# Mutational analysis of a nanobody against ClpS

The target was the ATP-dependent Clp protease adapter protein ClpS.

Target sequence: MPRNTSHEHDHGLMVEASKPEVAPPPRYQVLLLNDDYTPMDFVVTVLEQFFNLNLEQATQIMLHVHTRGRGVCGVYSREVAESKVAQVNEFSRMNQHPLLCTMEQA

Starting nanobody, numbered sequentially along the chain: QVQLVESGGGLVQPGGSLRLSCAASGFTFSMYAMTWVRQAPGKGPEWIATILKNGLTGYDDSTKGRFTISRDNAKNTLYLQMTSLKPEDTALYYCAKQDFPKLFLFEEDLDYRGPGTQVTVSS

Folding the sequences together gives this model.
């Protein structure tokens, strides 16, 4: 009589491979706001120094700030946007300019 | 006395092109930024483009890629080359002299403007 050594179903743990789909992290746009006192060339300097923009790009955004009241400097993760805002505002105040940088969800 | 005189407007079909000119006198043209502004009936003034004295330019998003601002300092003349014109571009177009000693509001920056030239885009 042959002995059947095992057809036992291995009740090993079935690992479910599915995961909930995760939404991409929110993105934030960083903005400069117009004021009546900050010189144009300082705004261009800020855009070049903190947002990795060339002179032509920085000039375009500066003119948008001037003509529309605000201009988008870049789009970043929350943590990077917060860092950019803090750096620009600190730099502006050290140079005695009221230029305001802020952020909003894109 | 500052004088700015626009020309080159007219009636054009959608998709057409026009070149506007602005003849300037009474100031040292090469030392100032120059701006094109338009105003359609029942609307406020709309910034189109600016050219700085060093030749750098900026454009409103609605006209970027279709309009080109330029200047000829030897002729004291500002230009706006318009292509791919749309009915929405119908307006009175002005040039304006600007001085940028500080960041400032749009209306404060327009010391002088011309009487404008009418652009009408209609099929």
């Amino acid at each position: 009589m042959p002995r059947n050594t095992s057809h036992e179903h291995d009740h090993g743990l079935m690992v479910e491979a599915s995961k909930p789909e995760v939404a991409p992290p929110p993105r934030y746009q960083v903005l400069l706001l117009n004021d009546d006192y900050t010189p144009m060339d300082f705004v261009v300097t800020v855009l070049e120094q903190f947002f990795n923009l060339n002179l032509e790009q920085a000039t375009q955004i500066m003119l948008h700030v001037h003509t529309r009241g605000r201009g988008v400097c870049g789009v970043y993760s929350r943590e990077v946007a917060e860092s950019k805002v803090a750096q620009v505002n600190e730099f502006s105040r050290m140079n005695q300019h009221p230029l305001l940088c802020t952020m909003e969800q894109a | 006395q500052v004088q700015l005189v626009e020309s080159g407007g007219g009636l054009v079909q959608p998709g057409g092109s026009l070149r506007l000119s602005c003849a300037a006198s009474g100031f040292t043209f090469s030392m100032y930024a120059m701006t094109w502004v338009r105003q359609a009936p029942g609307k406020g003034p709309e910034w189109i483009a600016t050219i700085l004295k060093n030749g750098l330019t900026g454009y409103d998003d609605s006209t970027k890629g279709r309009f080109t601002i330029s200047r000829d300092n030897a002729k004291n003349t500002l230009y706006l080359q318009m292509t791919s014109l749309k009915p929405e571009d119908t307006a009175l177009y002005y040039c304006a002299k600007q001085d940028f000693p500080k960041l400032f509001l749009f209306e404060e920056d327009l010391d002088y403007r011309g009487p404008g030239t009418q652009v009408t885009v209609s099929s």

Every structure and every effect on binding described here came from computation rather than experiment.

## 1. L56F and F100T

The binder's Leu56, in CDR2, rested against target Leu55 and Thr59, while its Phe100, in CDR3, lay against target Met40 and His66. With L56F and F100T, the modelled complex seemed far more loosely bound than the starting one. No reliable binding geometry emerged, so the contacts offered no explanation, and neither mutation could be blamed alone.

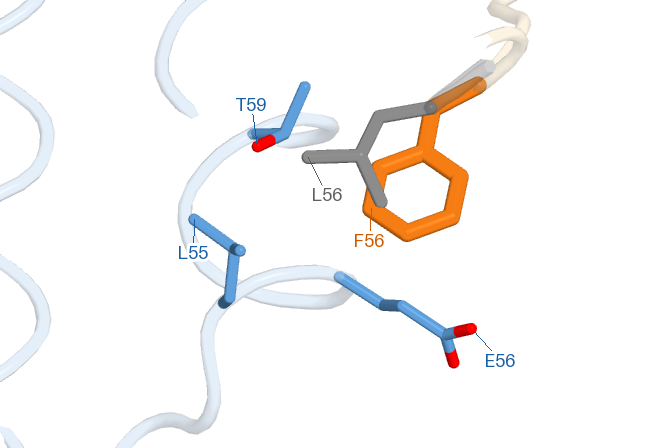
L56F, with the old side chain in gray, the new one in orange, and target Leu55, Glu56 and Thr59 in blue. Here and below, any dashes link polar atoms that lie close in one sampled model; some don't hold up in repeat predictions, and the text doesn't count them.

## 2. G58E and F104S

Gly58 in CDR2 grazed the target's helical Gln60 and Leu63, and the backbone of CDR3 Phe104 hydrogen-bonded to target His66. Together, G58E and F104S were predicted to be highly unfavorable for binding. The binder could not be placed with confidence. Crowding at position 58 or loss of the ring at 104 might have been responsible.

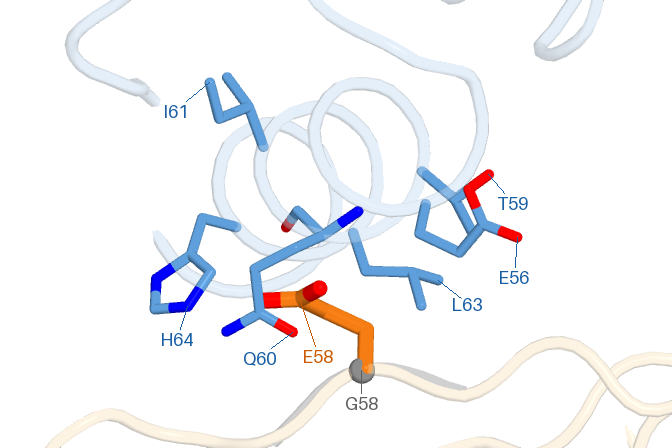
G58E superimposed on the earlier pose, near target Thr59, Gln60, Leu63 and His64.

## 3. D109S

Asp109 in CDR3 leaned on target His66 and hydrogen-bonded to it. D109S improved the predicted affinity, and this mutant became the best design so far.

Ser109 only brushed His66, but other CDR3 residues engaged: Pro101 formed a main-chain hydrogen bond with target Met40, Lys102 met target Tyr37, and Leu103 reached target Val65. The smaller, uncharged side chain may have let the loop settle more closely.

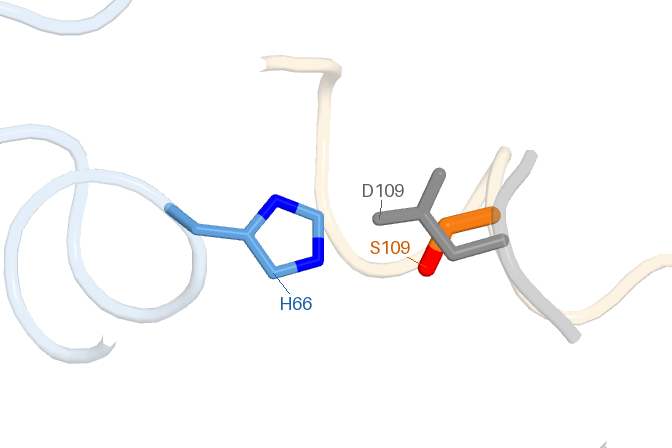
D109S beside target His66.

## 4. G58L

Binder Gly58, still in light contact with target Gln60 and Leu63, was changed to leucine. The computed grip of the G58L mutant loosened greatly, and no dependable pose was found. This single mutation suggested that the site lacked room for a bulky side chain, or that CDR2 needed a backbone shape most accessible to glycine.

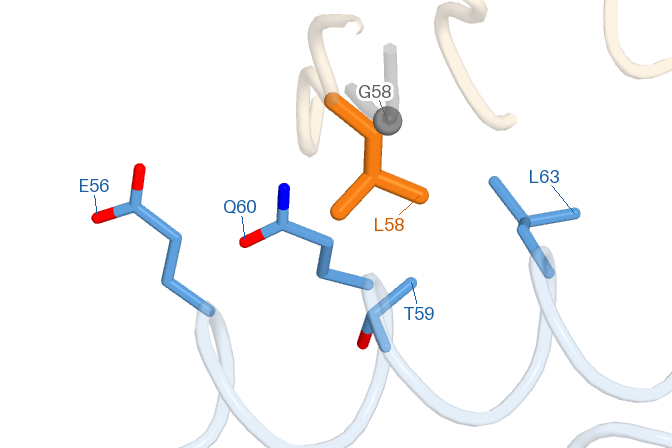
G58L with target Glu56, Thr59, Gln60 and Leu63.

## 5. G58Y and K102H

Tyrosine replaced the same glycine, and histidine replaced binder Lys102, which lay against target Tyr37. The predicted affinity came out far behind that of the best design so far. The binding geometry was uncertain. Bulk at position 58 was again a plausible cause, although K102H may have contributed.

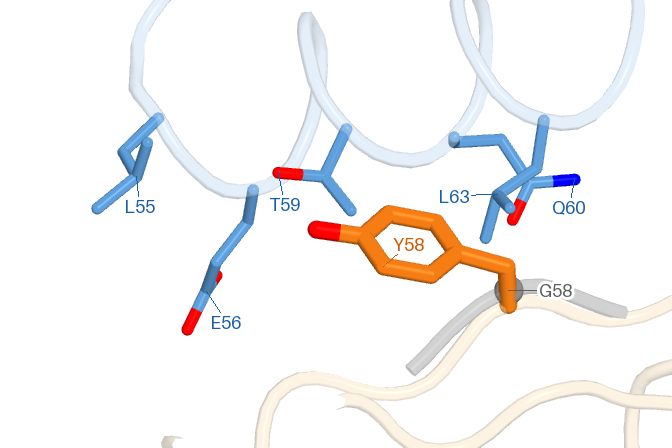
G58Y superimposed on the earlier pose, near target Leu55, Thr59, Gln60 and Leu63.

## 6. F100T and F106H

In CDR3, Phe100 contacted target Met40 and His66, and Phe106 contacted target His66 and Thr67. Carrying F100T and F106H, the binder was impaired in predicted binding.

Neither new residue kept a stable contact. Binder Lys102 also lost its packing against target Tyr37, and binder Phe104 its backbone bond to His66. The smaller, more polar side chains probably covered this surface less well, though their separate effects were unresolved.

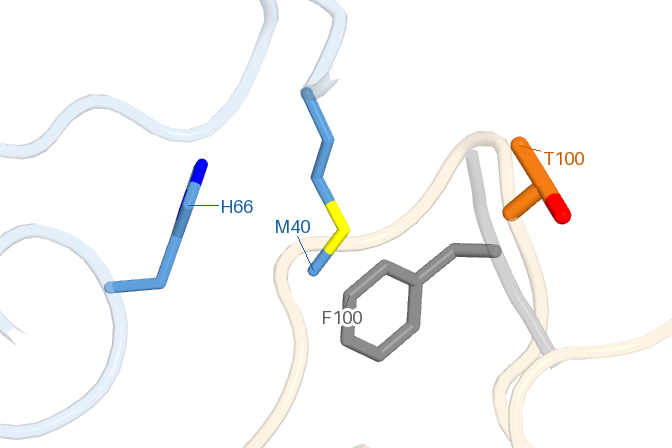
F100T with target Met40 and His66.

## 7. G58N and Y59R

Next to binder Gly58, Tyr59 made backbone hydrogen bonds to target Gln60 and His64. With G58N and Y59R, the complex seemed much more loosely bound in the model, which gave no trustworthy pose. This fitted a need for glycine at position 58, without excluding a cost from the arginine.

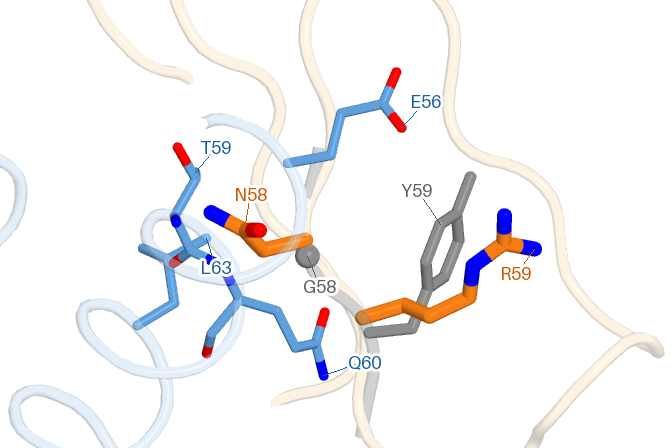
G58N and Y59R superimposed on the earlier pose, near target Glu56, Thr59, Gln60 and Leu63.

## 8. T57S and F106W

Thr57 in CDR2 skimmed target Thr59, Gln60 and Leu63, while binder Phe106 rested on target His66 and Thr67. The combination of T57S and F106W was computed to favor binding, and both were carried forward.

Ser57 kept the same light contacts. Trp106 preserved the packing and added a hydrogen bond to the Thr67 backbone, and binder Leu103 gained contact with target Met62. The indole, broader than a phenyl ring and able to donate a hydrogen bond, offered a possible explanation, but this mutant did not isolate it.

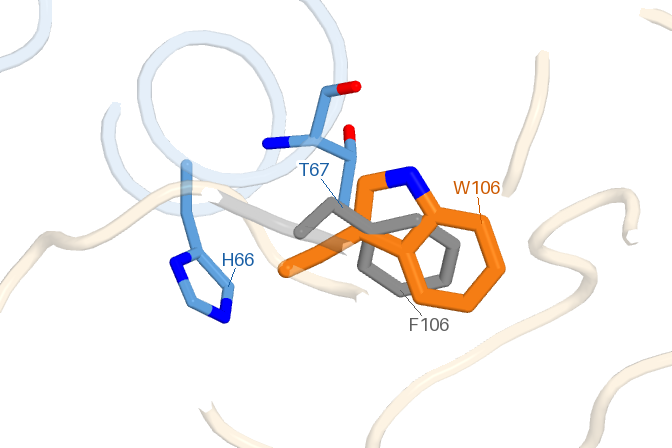
F106W with target His66 and Thr67.

## 9. L52G

Leu52 in CDR2 made only glancing contact with target Thr59 and Met62. L52G sharply weakened the predicted affinity and left the binder without a reliable placement. Such light contacts did not account for so large a loss. The leucine may have supported the shape of the binding loops, which a flexible glycine could not maintain.

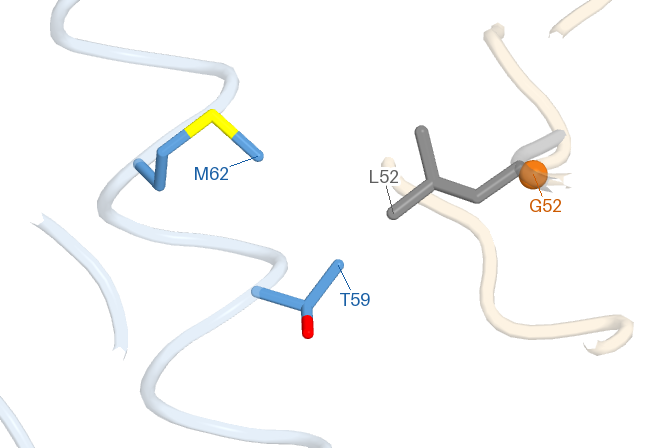
L52G superimposed on the earlier pose, near target Thr59 and Met62.

## 10. L103Y

Binder Leu103 sat in a pocket between the target's loop residues Asn34, Asp35 and Thr38 and its helical Val43, Met62, Val65 and His66, sharing a main-chain hydrogen bond with Thr38. The modelled grip of the L103Y mutant loosened.

Tyr103 lay against target Asp36 instead. The main-chain bonds from binder Pro101 to target Met40 and from binder Phe104 to target Asp35 disappeared. Tyrosine was probably too large for the pocket and displaced its neighbors.

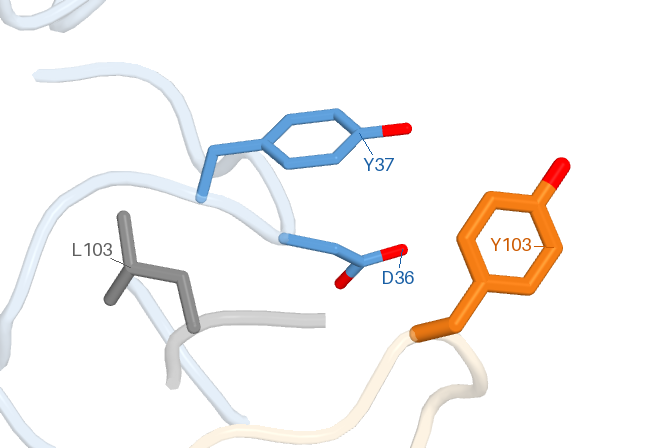
L103Y near target Asp36 and Tyr37, with the old binder superimposed on the new pose.

## 11. P101E and L110I

In CDR3, Pro101 shared a main-chain hydrogen bond with target Met40, whereas Leu110 had no persistent target contact. With P101E and L110I, the predicted affinity came out ahead, giving a new best design so far.

Glu101 kept the bond and also packed against Met40, although binder Lys102 lost its packing against target Thr38 and binder Trp106 its bond to target Thr67. The longer side chain at 101 may have helped, as might an indirect effect of Ile110.

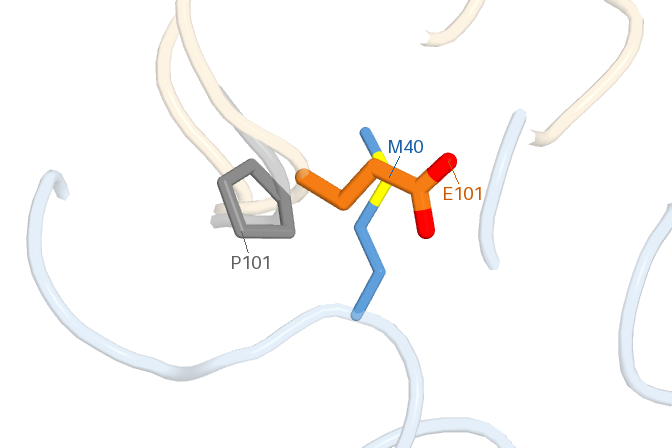
P101E beside target Met40.

## 12. K102T and L103V

Binder Lys102 lightly touched the target's Asp36 to Met40 stretch and His66, while Leu103 occupied the pocket. Carrying K102T and L103V, the binder was severely impaired in computed binding.

Thr102 bonded to the target's Asp36 backbone and contacted Tyr37 and Thr38. Val103 stayed in the pocket but lacked leucine's packing against target Thr38 and Met62 and its backbone bond to His66. Valine may have been too short, though K102T could have shared the blame.

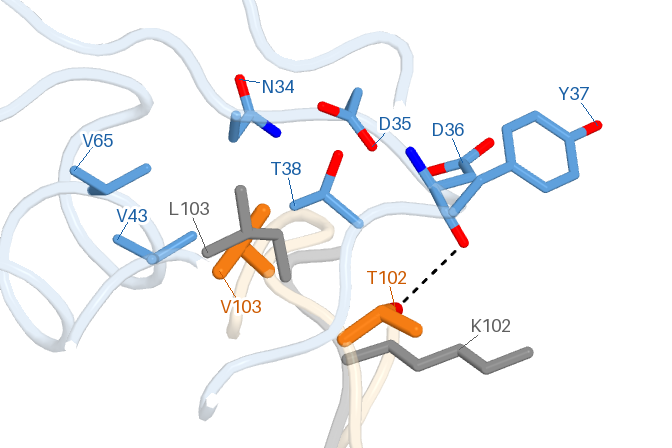
L103V and K102T with target Asn34 to Thr38, Val43 and Val65.

## 13. W106F

Binder Trp106 covered target His66 and Thr67 and shared a main-chain hydrogen bond with His66. With the reversion W106F, the predicted complex seemed more loosely bound.

Phe106 kept all these contacts, and binder Ser109 even gained a bond to His66, so the contacts did not explain the decline. The comparison isolated an advantage for tryptophan, perhaps from its larger surface.

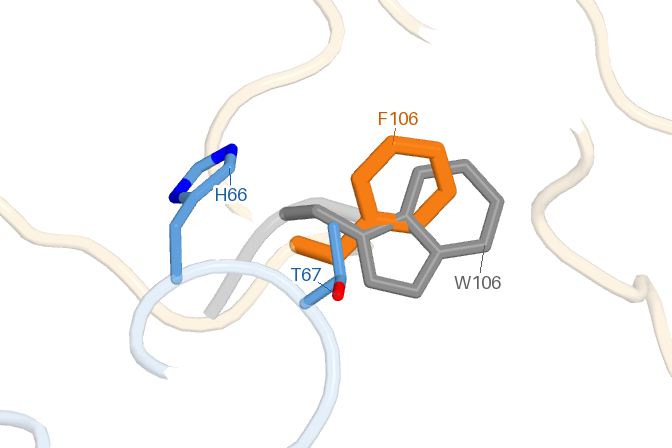
W106F with target His66 and Thr67.

## 14. Y59L and Q98Y

Binder Tyr59 bonded through its backbone to target Gln60 and His64, and Gln98 in CDR3 just reached target His66. Together, Y59L and Q98Y were roughly neutral for predicted binding and were not kept.

Tyr98 packed against His66 and hydrogen-bonded to it. However, Leu59 made no stable contact, and the binder's framework Trp47 lost its packing against target Leu63 and His64. Gains in one region may have offset losses in the other.

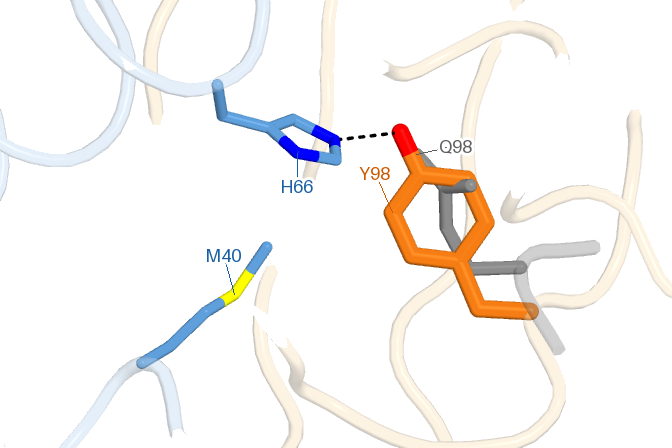
Q98Y with target Met40 and His66.

## 15. L103G

L103G removed the binder side chain that reached target Val43, Met62 and Val65. It greatly weakened the computed affinity.

Gly103 merely grazed target Asp36 and His66. Binder Glu101 lost its hold on target Met40, and framework Asp61 its salt bridge to target Arg68. These wider losses suggested that the leucine anchored more than its own loop.

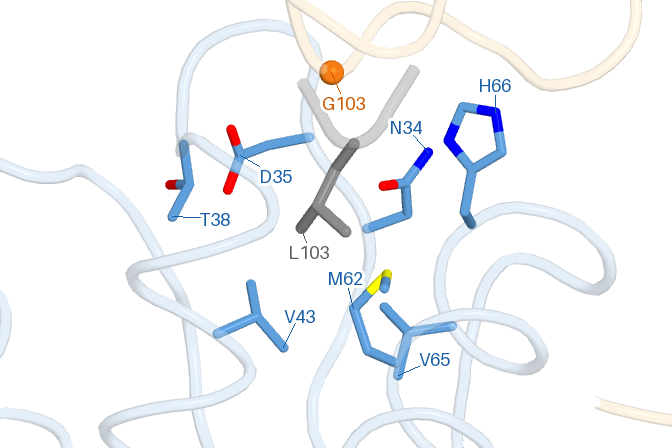
L103G with target Asn34, Asp35, Thr38, Val43, Met62, Val65 and His66.

## 16. F104L and W106F

Binder Phe104 rested on target Asp36 and bonded through its backbone to Asn34, Asp35 and His66, while binder Trp106 covered target His66 and Thr67. With F104L and W106F, the modelled grip neither tightened nor loosened appreciably, and the pair was not retained.

Leu104 reproduced the phenylalanine's contacts, suggesting that the ring was dispensable. Phe106 kept its packing but lost the main-chain bond to His66. Since W106F alone had been unfavorable, Leu104 may have compensated in a way the contacts did not reveal.

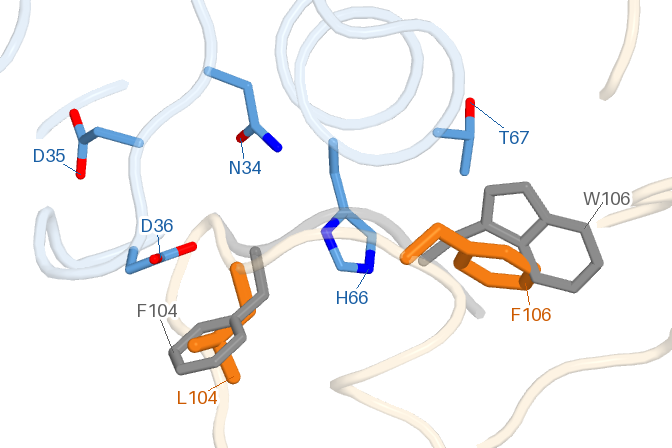
F104L and W106F with target Asn34, Asp35, Asp36, His66 and Thr67.

## 17. Q98L

Binder Gln98 had only marginal contact with target His66. The predicted affinity of the Q98L mutant came out ahead of the best design so far, and the mutation was carried forward.

Leu98 touched His66 just as lightly, and binder Trp47 lost its packing against target His64, leaving the gain unexplained by contacts. A nonpolar residue may have better supported the base of CDR3.

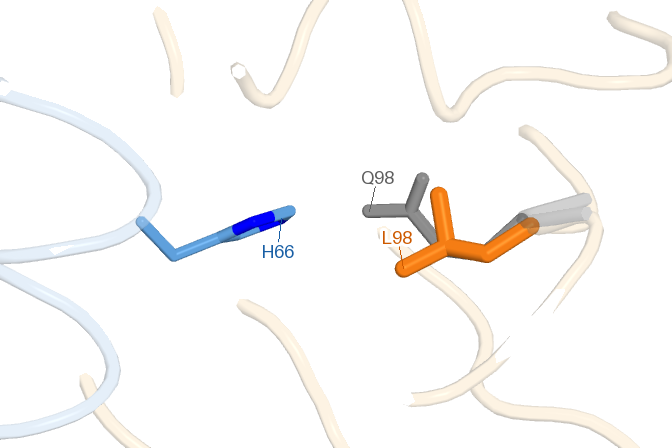
Q98L beside target His66.

## 18. L103I

Binder Leu103 filled the pocket while its backbone bonded to target Thr38 and His66. Carrying L103I, the binder was essentially unchanged in predicted binding, and leucine was retained.

Ile103 kept the packing partners and the Thr38 bond, added target Met40 and lost the His66 bond. The pocket apparently accepted different branching when size and nonpolar character were preserved.

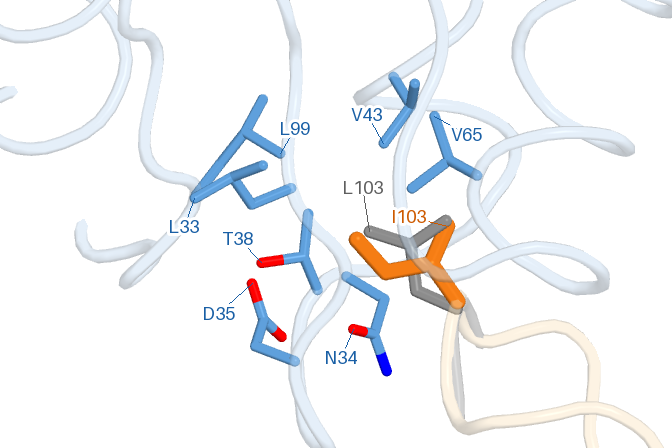
L103I with target Leu33, Asn34, Asp35, Thr38, Val43, Val65 and Leu99.

## 19. L56F and L103T

Binder Leu56 lay against target Leu55 and Thr59, and binder Leu103 was seated in the pocket. With L56F and L103T, the computed complex seemed far more loosely bound.

Phe56 kept the old contacts and added target Glu56. Thr103 left the pocket to hydrogen-bond with target Asp36, and binder Glu101 and Phe104 lost their main-chain bonds to target Met40 and Asp35, respectively. A small polar residue probably made a poor anchor, although a cost from L56F could not be excluded.

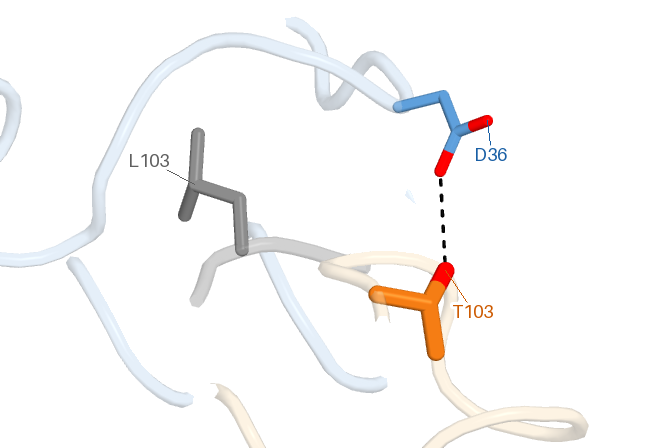
L103T near target Asp36, with the old binder superimposed on the new pose.

## The final design and the preferences of ClpS

The best design overall was mutant 17, which combined T57S, Q98L, P101E, F106W, D109S and L110I. It was predicted to bind far better than the starting nanobody, with a confidently modelled interface.

Final sequence: QVQLVESGGGLVQPGGSLRLSCAASGFTFSMYAMTWVRQAPGKGPEWIATILKNGLSGYDDSTKGRFTISRDNAKNTLYLQMTSLKPEDTALYYCAKLDFEKLFLWEESIDYRGPGTQVTVSS

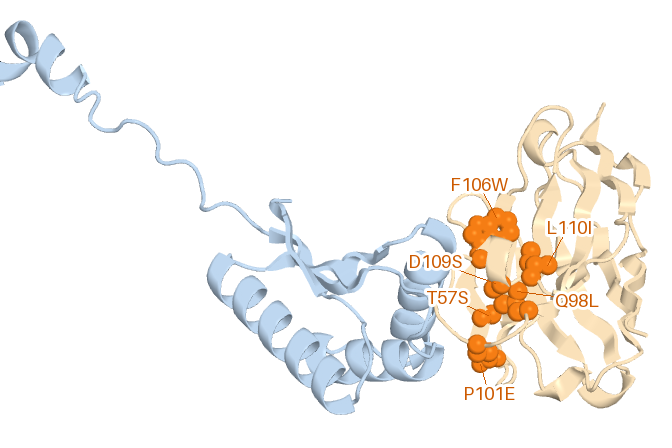
The final complex, with ClpS in pale blue, the binder in pale orange and side chains that differ from the start as orange spheres.

The predictions favored an aliphatic anchor, leucine or isoleucine, at binder position 103, seated among target Val43, Met62 and Val65. Main-chain hydrogen bonds from binder residues 101, 103 and 104 tied CDR3 to target Met40, Thr38 and Asp35, respectively. Around target His66, the preferred binder residues were a broad tryptophan at 106, serine rather than aspartate at 109, and leucine rather than glutamine at 98. Ser57, Glu101 and Ile110 were supported only as members of paired mutations.

CDR2 and the framework carried the rest of the interface along the target's helical surface. Binder Trp47 and Thr50 covered target Leu63, binder Leu56 met target Leu55 and Thr59, and the backbone of binder Tyr59 bonded to target Gln60. The binder's acidic Asp60 and Asp61 formed salt bridges with target Arg68.

The predictions argued against replacing binder Gly58 or stripping the side chain from Leu52, although both touched the target only lightly. They also disfavored tyrosine or glycine at 103 and, on the less certain evidence of double mutants, valine or threonine there and smaller polar residues at 100 and 106.